Q: The target is the bacterial ribonuclease VapC: MMVVDTSVWIDYVNGVRTAQTDILDRELKQDRVVTGDLIIVEFLQGFRDNKQFQQARRLMDSLEYYDFIGKDMAIKAAQNFRLLRKKGVTIHKTIDVLIATFCIEHGFGLLHNDKEYEQMEKILGLRVRR

The starting minibinder is: MEERKFDRGLYLVRLHIAQKPYDPELAKRLSELIDKLEENPGDEEALKEFIEVGKKIAKEMDPEDREWMESLLKELE

This is the structural model for those sequences.
Amino acid sequence: MMVVDTSVWIDYVNGVRTAQTDILDRELKQDRVVTGDLIIVEFLQGFRDNKQFQQARRLMDSLEYYDFIGKDMAIKAAQNFRLLRKKGVTIHKTIDVLIATFCIEHGFGLLHNDKEYEQMEKILGLRVRR
Amino acid sequence: MEERKFDRGLYLVRLHIAQKPYDPELAKRLSELIDKLEENPGDEEALKEFIEVGKKIAKEMDPEDREWMESLLKELE
Repeated sequence: MMVVDTSVWIDYVNGVRTAQTDILDRELKQDRVVTGDLIIVEFLQGFRDNKQFQQARRLMDSLEYYDFIGKDMAIKAAQNFRLLRKKGVTIHKTIDVLIATFCIEHGFGLLHNDKEYEQMEKILGLRVRR
Repeated sequence: MEERKFDRGLYLVRLHIAQKPYDPELAKRLSELIDKLEENPGDEEALKEFIEVGKKIAKEMDPEDREWMESLLKELE
């Protein structure tokens, strides 16, 4: 099971062919993709056309869903953020650490195209899908 | 849920027929049928035609996509 970062979702629905979008296509067909509140808001907010928004919403509704945020996850993410900072890693978005923390706690992989997640793999044990 | 798997299947078919140069008449018709099924999943006539047109388009697909498409259509029969 894996979580997919928003930038890969956007590339996928726009027909951009990358190693990551090819992995996403296969995992979707095999029912191995999960989604959650943080991904849904980031992905869906970008659709200006109502028909495209409803289609993308149906896609998200077709996936196994998790609440990524919650008290315990928020505390664990804060601890992970502090550890990354102590190790000299600059994180630009708190949301990225929340997503990574959720994936670690549930044993899910993360499909992404952002270098910051590679540092979280090294330091936090995030499983990056390649 | 089977309903959610069906909705994902429709989306993936729509994406595939938009991204590759399949027969334009078949692709257009399949897109129209997907629209109908998204609005009314219980439309048995649209589902029957979706399966029929889908089998024709599957013959134009690459082997891996064809295998997936044929498996999807078989589950709907």

A: All structures here, and all verdicts on whether a change strengthens, weakens or preserves binding, are computed rather than measured.

Q: Binder Trp68, in helix 4, rests against target Lys29. Should Trp68Arg be considered a gain-of-binding change?

A: No, it is predicted to lose binding. Arg68 forms a salt bridge with target Asp25, but binder Asp65 loses its bridge to target Lys29. The new pairing probably fails to repay what is lost around that lysine. The starting design stays.

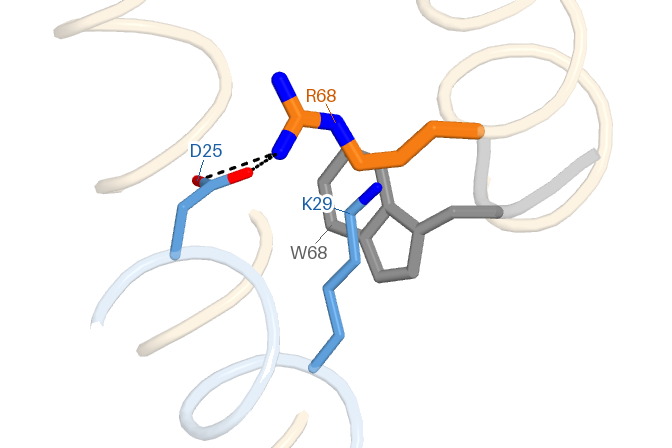
Trp68Arg near target Asp25 and Lys29, with the old side chain gray, the new one orange and target residues blue. Here and below, any dashes link polar atoms that lie close in one sampled model; the text goes by what most predictions agree on, which may be fewer bonds.

Q: Binder Lys5 has no steady contact, while Tyr11, also in helix 1, lies against target Val13, Gln55 and Leu59. Should I expect Lys5Arg and Tyr11Phe, together with Trp68Arg, to leave binding intact or change it?

A: Expect a large change for the worse. The binder cannot be placed reliably on the target. Trp68Arg is unfavorable alone, and the further loss could come from either of its companions.

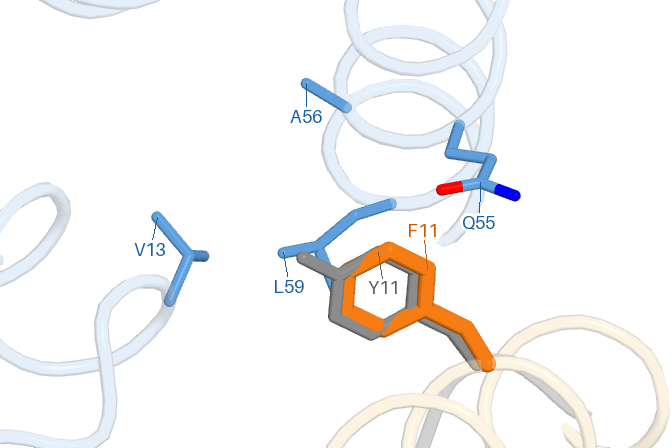
Tyr11Phe with target Val13, Gln55 and Leu59.

Q: In helix 1, binder Arg4 touches target Ser62. Binder Arg8 makes a salt bridge with target Asp31 and hydrogen bonds to the backbone of target Leu28 and Ser62. Rate Arg4Gln with Arg8Leu: helps, hurts, or neutral?

A: Hurts badly, by prediction, leaving no dependable bound structure. Leucine can supply neither the charge nor the hydrogen bonds of Arg8, a plausible cause, though this design does not separate the two changes.

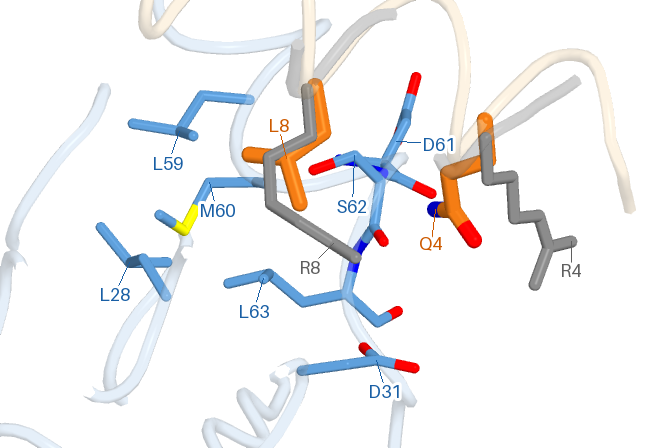
Arg4Gln and Arg8Leu laid onto the earlier pose, near target Leu28, Asp31 and Ser62.

Q: Binder Gln19, in helix 1, touches Gly15 in a target loop. How does Gln19Trp rate when combined with Tyr11Phe and Trp68Arg?

A: Very harmful, the predictions suggest, with no trustworthy arrangement of the complex. Both designs pairing Tyr11Phe with Trp68Arg fare badly, so the tyrosine hydroxyl may matter, but neither isolates it.

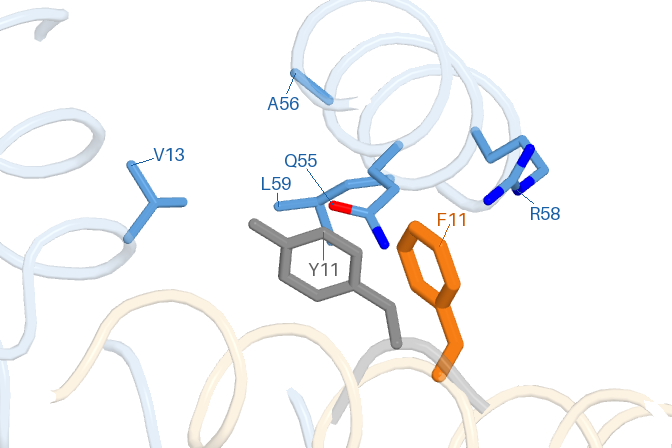
Tyr11Phe among target Val13, Gln55, Arg58 and Leu59.

Q: Does Gln19Asn alone, shortening that side chain beside target Gly15, count as a gain?

A: No, predicted binding is about the same, and the starting design stays. Asn19 only grazes target Asn14 and Gly15, which suggests that glutamine's extra reach contributes little.

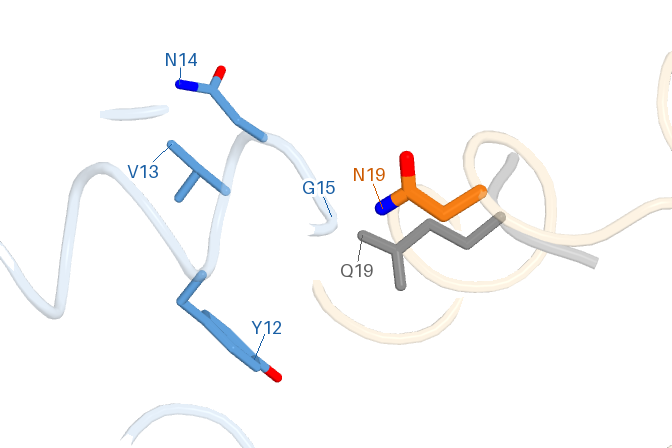
Gln19Asn beside target Asn14 and Gly15.

Q: Binder Leu12, in helix 1, sits against target Tyr12 and Leu28. Should Leu12Ile leave binding intact or change it?

A: It is predicted to change it for the better, making this the best design so far. Ile12 keeps target Leu28 and exchanges Tyr12 for Lys29, while binder Arg8 stops leaning on target Ser62 but keeps the hydrogen bond. Branching nearer the backbone may fit better against the leucine and the lysine's hydrocarbon stem.

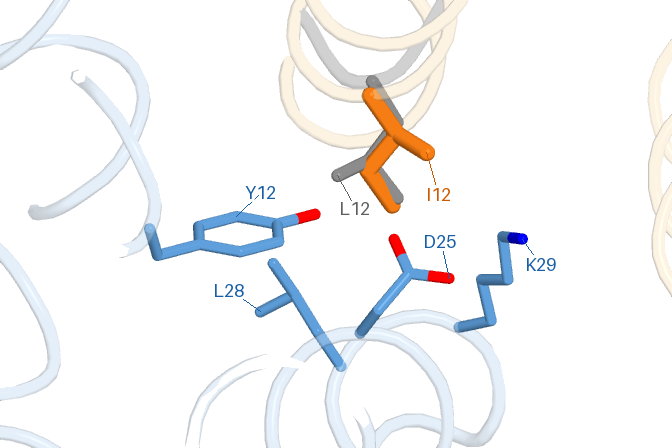
Leu12Ile with target Tyr12, Leu28 and Lys29.

Q: With Ile12 carried forward, binder Arg8 touches target Leu28, pairs with Asp31 and bonds to the Ser62 backbone. Does Arg8Ser help, hurt, or do neither?

A: It hurts greatly in the prediction, and no convincing docking emerges. This change isolates Arg8. Serine is uncharged and probably too short to tie those target residues together.

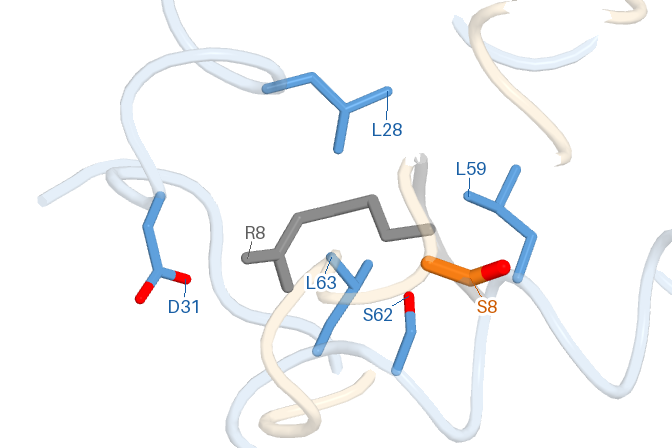
Arg8Ser laid onto the earlier pose, near target Leu28, Asp31 and Ser62.

Q: Rate Arg8His with Gln19Asn, at the binder positions facing target Asp31 and Gly15.

A: Most likely very harmful, with the modelled placement uncertain. Gln19Asn was neutral alone, so suspicion falls on histidine, which is shorter than arginine and mostly uncharged.

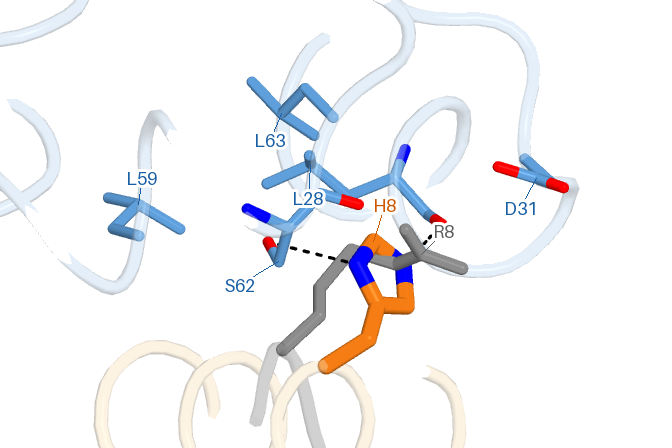
Arg8His with target Leu28, Asp31 and Ser62.

Q: Along helix 1, binder Arg4 touches target Ser62, Ile12 touches target Leu28 and Lys29, and Arg14 touches target Gln55. Do Arg4Gln, Ile12Val and Arg14Lys together gain binding?

A: No, they bring a large predicted loss. Gln4 and Val12 keep the same partners, but Lys14 has no steady contact. Binder Tyr11 loses target Val13, and Arg8 shifts its packing from target Asp31 toward Leu59 and Ser62. The smaller side chains may loosen the fit, despite a new salt bridge from binder Lys5 to target Asp31.

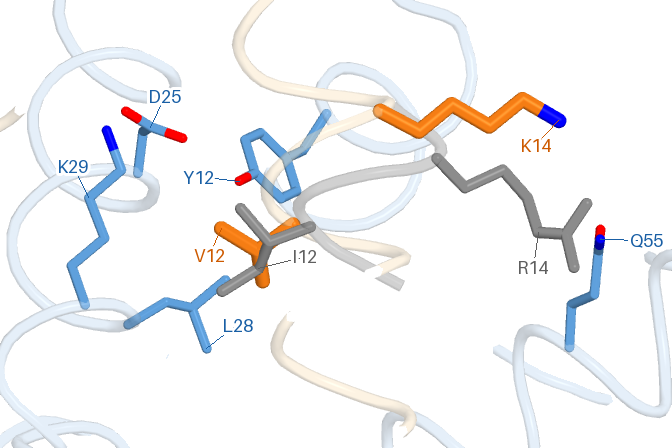
Ile12Val and Arg14Lys with target Leu28, Lys29 and Gln55.

Q: Should Arg4Asn alone, at that contact with target Ser62, preserve binding or alter it?

A: It is expected to preserve it, and is not carried forward. Asn4 still touches target Ser62, although binder Arg8 loses some packing against target Asp31. Position 4 apparently does not require a positive charge.

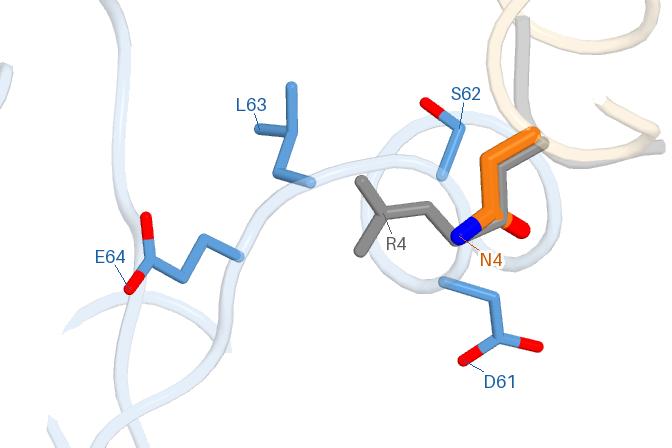
Arg4Asn beside target Ser62 and Leu63.

Q: Binder Asp35, in helix 2, forms a salt bridge with target Lys51. Take Asp35Ser with Arg8His and Ile12Met, both beside target Leu28: helps, hurts, or neutral?

A: Hurts severely, as computed, with no reliable complex to inspect. Losing Arg8 could be enough to explain it, so this says little about the other two changes.

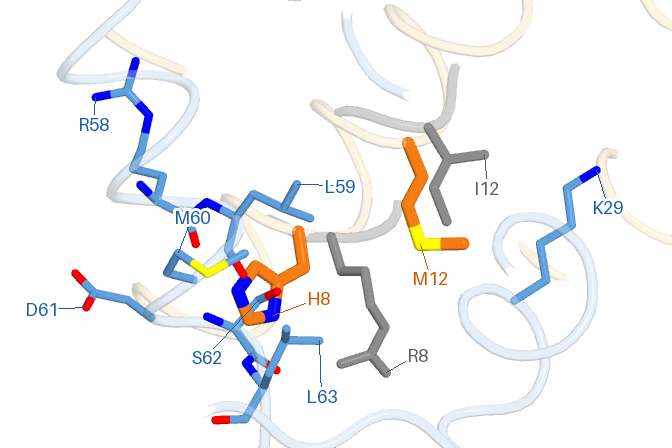
Arg8His and Ile12Met laid onto the earlier pose, near target Lys29, Leu59 and Ser62.

Q: Binder His16, in helix 1, hydrogen bonds to target Asp25 and Lys29. Binder Asp65, in helix 4, pairs with that lysine but lies near the like-charged aspartate. How do His16Arg and Asp65Asn rate?

A: Harmful, according to the prediction. Arg16 gains a salt bridge with target Asp25 but brings positive charge near Lys29, to which binder Asn65 offers only a hydrogen bond. A neutral histidine may suit these adjacent opposite charges better, though either change could be responsible.

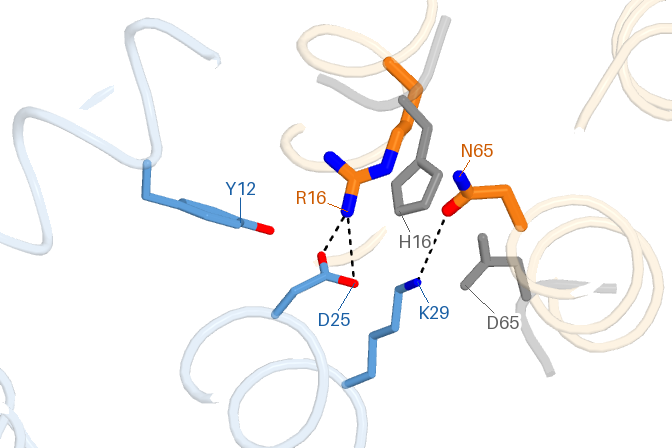
His16Arg and Asp65Asn with target Asp25 and Lys29.

Q: Binder Glu38, in helix 2, makes a salt bridge with target Arg58. Is Glu38Arg a gain when joined by Arg8Met and Arg14His, at the contacts with target Asp31 and Gln55?

A: No, predicted binding falls sharply and the binder's position is unresolved. Methionine lacks the polar tip of Arg8, and Arg38 may repel target Arg58, but their effects cannot be separated.

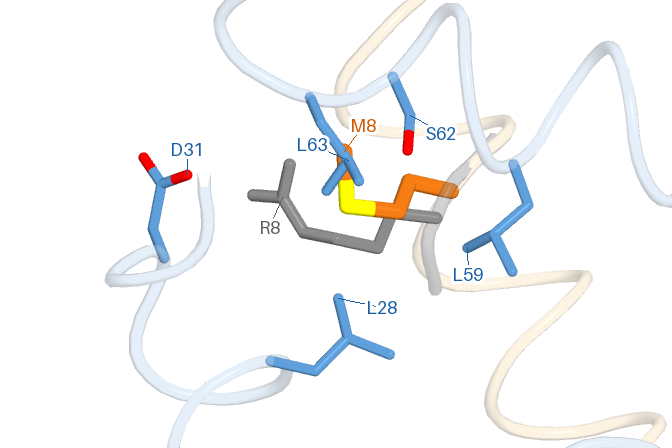
Arg8Met laid onto the earlier pose, near target Leu28, Asp31 and Ser62.

Q: Asp65Glu lengthens the binder acid that pairs with target Lys29 near Asp25. Should binding hold or shift?

A: It is predicted to hold, so Asp65 stays. Glu65 merely brushes target Lys29. Both the salt bridge and the close approach to target Asp25 disappear, so lost attraction and relieved repulsion may cancel.

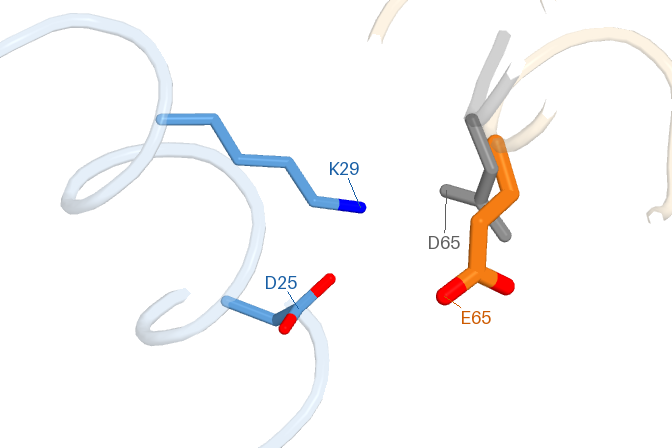
Asp65Glu with target Asp25 and Lys29.

Q: Binder Arg8 and Ile12 both touch target Leu28. Is Arg8His with Ile12Thr helpful, harmful or neutral?

A: Strongly harmful in the prediction, with no credible binding geometry. That matches the other Arg8 replacements, and any cost of the more polar threonine is hidden.

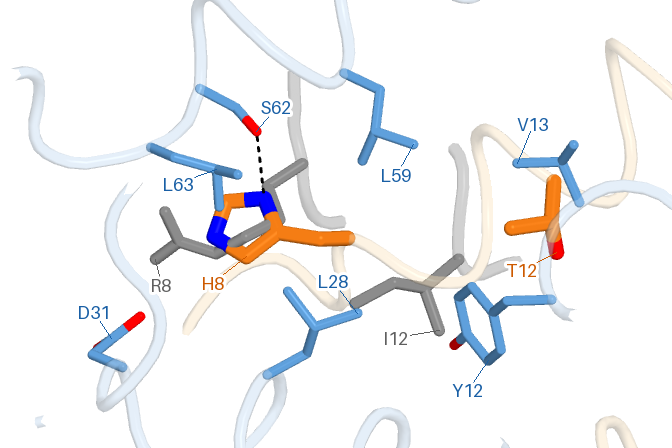
Arg8His and Ile12Thr with target Tyr12, Leu28, Asp31 and Ser62.

Q: Binder Glu3, in helix 1, has no steady contact, and Gln19 touches target Gly15. Rate Glu3Lys with Gln19Asn.

A: Beneficial, by prediction, and both join Ile12 in the best design so far. Lys3 has no steady contact either, and Asn19 still touches target Gly15, so these contacts do not explain the gain. Gln19Asn was neutral in the starting design, but Glu3Lys is untested alone.

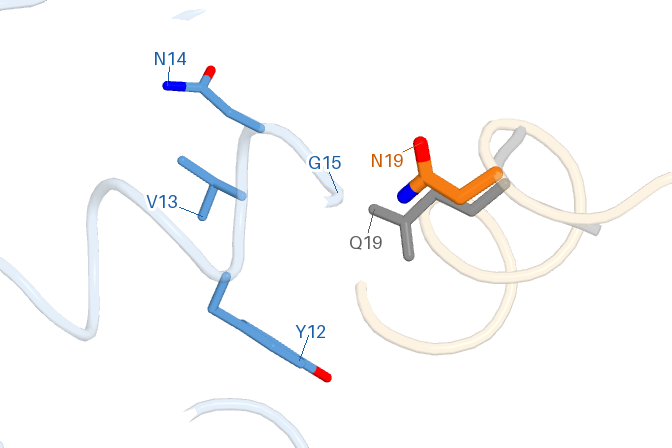
Gln19Asn near target Val13, Asn14 and Gly15.

Q: Binder Leu15, in helix 1, lies against target Tyr12 and Val13. Binder Tyr11 meets target Val13, Gln55 and Leu59, and Glu38 pairs with target Arg58. Are Tyr11Gln, Leu15Phe and Glu38Lys a gain together?

A: No, the computed loss is large. Gln11 trades target Gln55 for Tyr12, and Phe15 touches target Tyr12, Gly15, Thr21 and Asp25. Lys38 meets target Gln55 and has a backbone hydrogen bond to Arg58 in place of the salt bridge. Binder His16 and Asn19 gain hydrogen bonds, but Arg8 loses its bonds to the target backbone. The binder seems to shift at that arginine's expense.

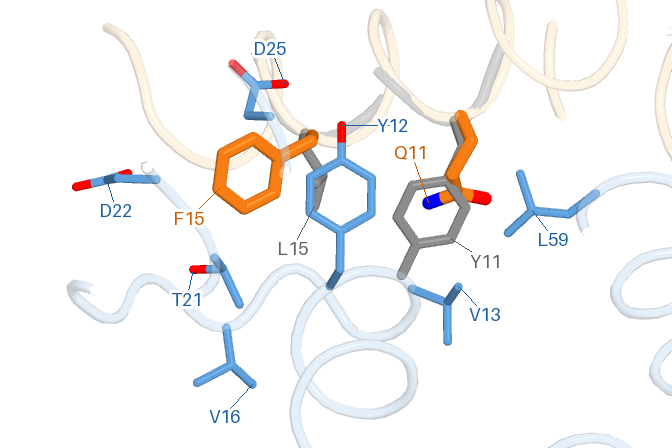
Leu15Phe and Tyr11Gln, with the old binder laid onto the new pose, near target Tyr12, Val13, Asp25 and Leu59.

Q: Binder Ser31, in helix 2, makes no lasting target contact. Should I expect Ser31Ile to leave binding intact?

A: Yes, predicted binding is about the same, and Ser31 stays. Ile31 also stays clear of the target, probably leaving its hydrophobic side chain nothing to add. Binder Asp7 loses a contact with target Arg58 at no evident cost.

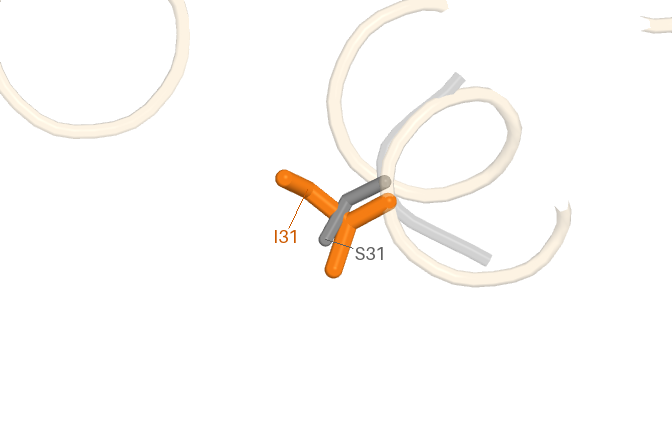
Ser31Ile, with no target residue close enough to draw.

Q: Binder Glu2, in a loop, and binder Val13, in helix 1, lack steady contacts. Binder Lys20, in a loop, sits near the like-charged target Arg17. Rate Glu2Ser, Val13Ile and Lys20Asn: helps, hurts, or neutral?

A: Helps, as modelled, giving a new best design so far. None of the new residues steadily touches the target. Binder His16 regains a hydrogen bond to target Asp25, and Asn19 leaves target Gly15. Relief of repulsion from target Arg17 is plausible, but no single change can take the credit.

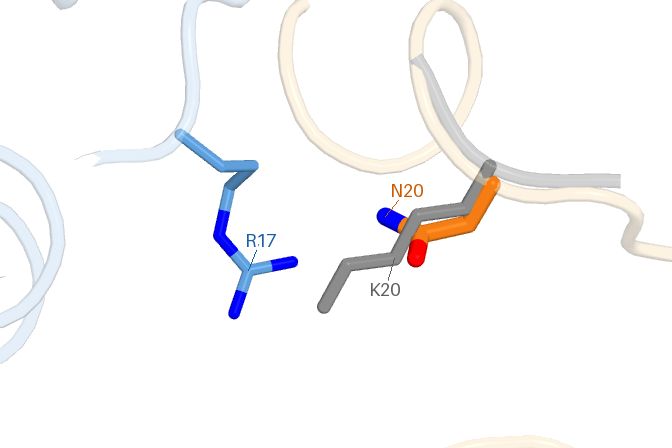
Lys20Asn near target Arg17.

Q: Which design is best overall?

A: The one carrying Glu2Ser, Glu3Lys, Leu12Ile, Val13Ile, Gln19Asn and Lys20Asn. It is predicted to bind far better than the start, with a confidently modelled interface.

Its sequence is: MSKRKFDRGLYIIRLHIANNPYDPELAKRLSELIDKLEENPGDEEALKEFIEVGKKIAKEMDPEDREWMESLLKELE

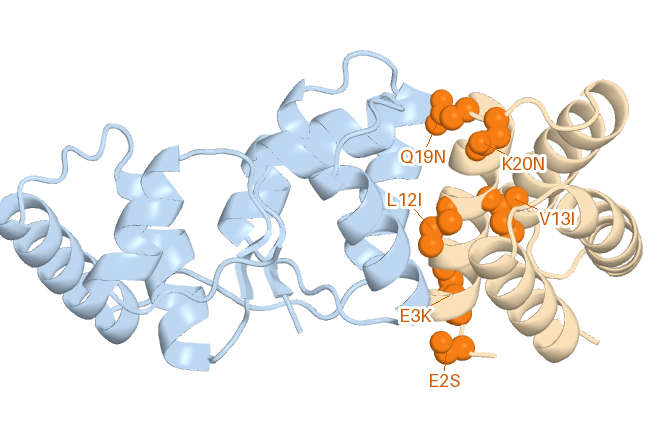
The whole final complex, with the target pale blue, the binder pale orange and side chains that differ from the start as orange spheres.

Q: What does this target want from a binder?

A: The predictions most clearly favor arginine at binder position 8, reaching target Asp31 and the backbone of Leu28 and Ser62. Every design replacing it fares far worse. They also favor isoleucine over leucine at position 12, against target Leu28 and Lys29, and tryptophan over arginine at 68, against that same lysine.

Other preferences rest on combined changes and are less certain. The favored designs keep binder Tyr11 and Leu15 on the hydrophobic patch of target Tyr12, Val13 and Leu59, Arg14 against target Gln55, and His16 bonding to target Asp25 and Lys29. They keep acids at binder positions 35 and 38, opposite target Lys51 and Arg58.

Binder positions 4, 19, 31 and 65 tolerate the single changes tried. Elsewhere, the predictions argue against shrinking several helix 1 contacts at once and, more tentatively, against placing positive charge beside target Arg17, Lys29 or Arg58.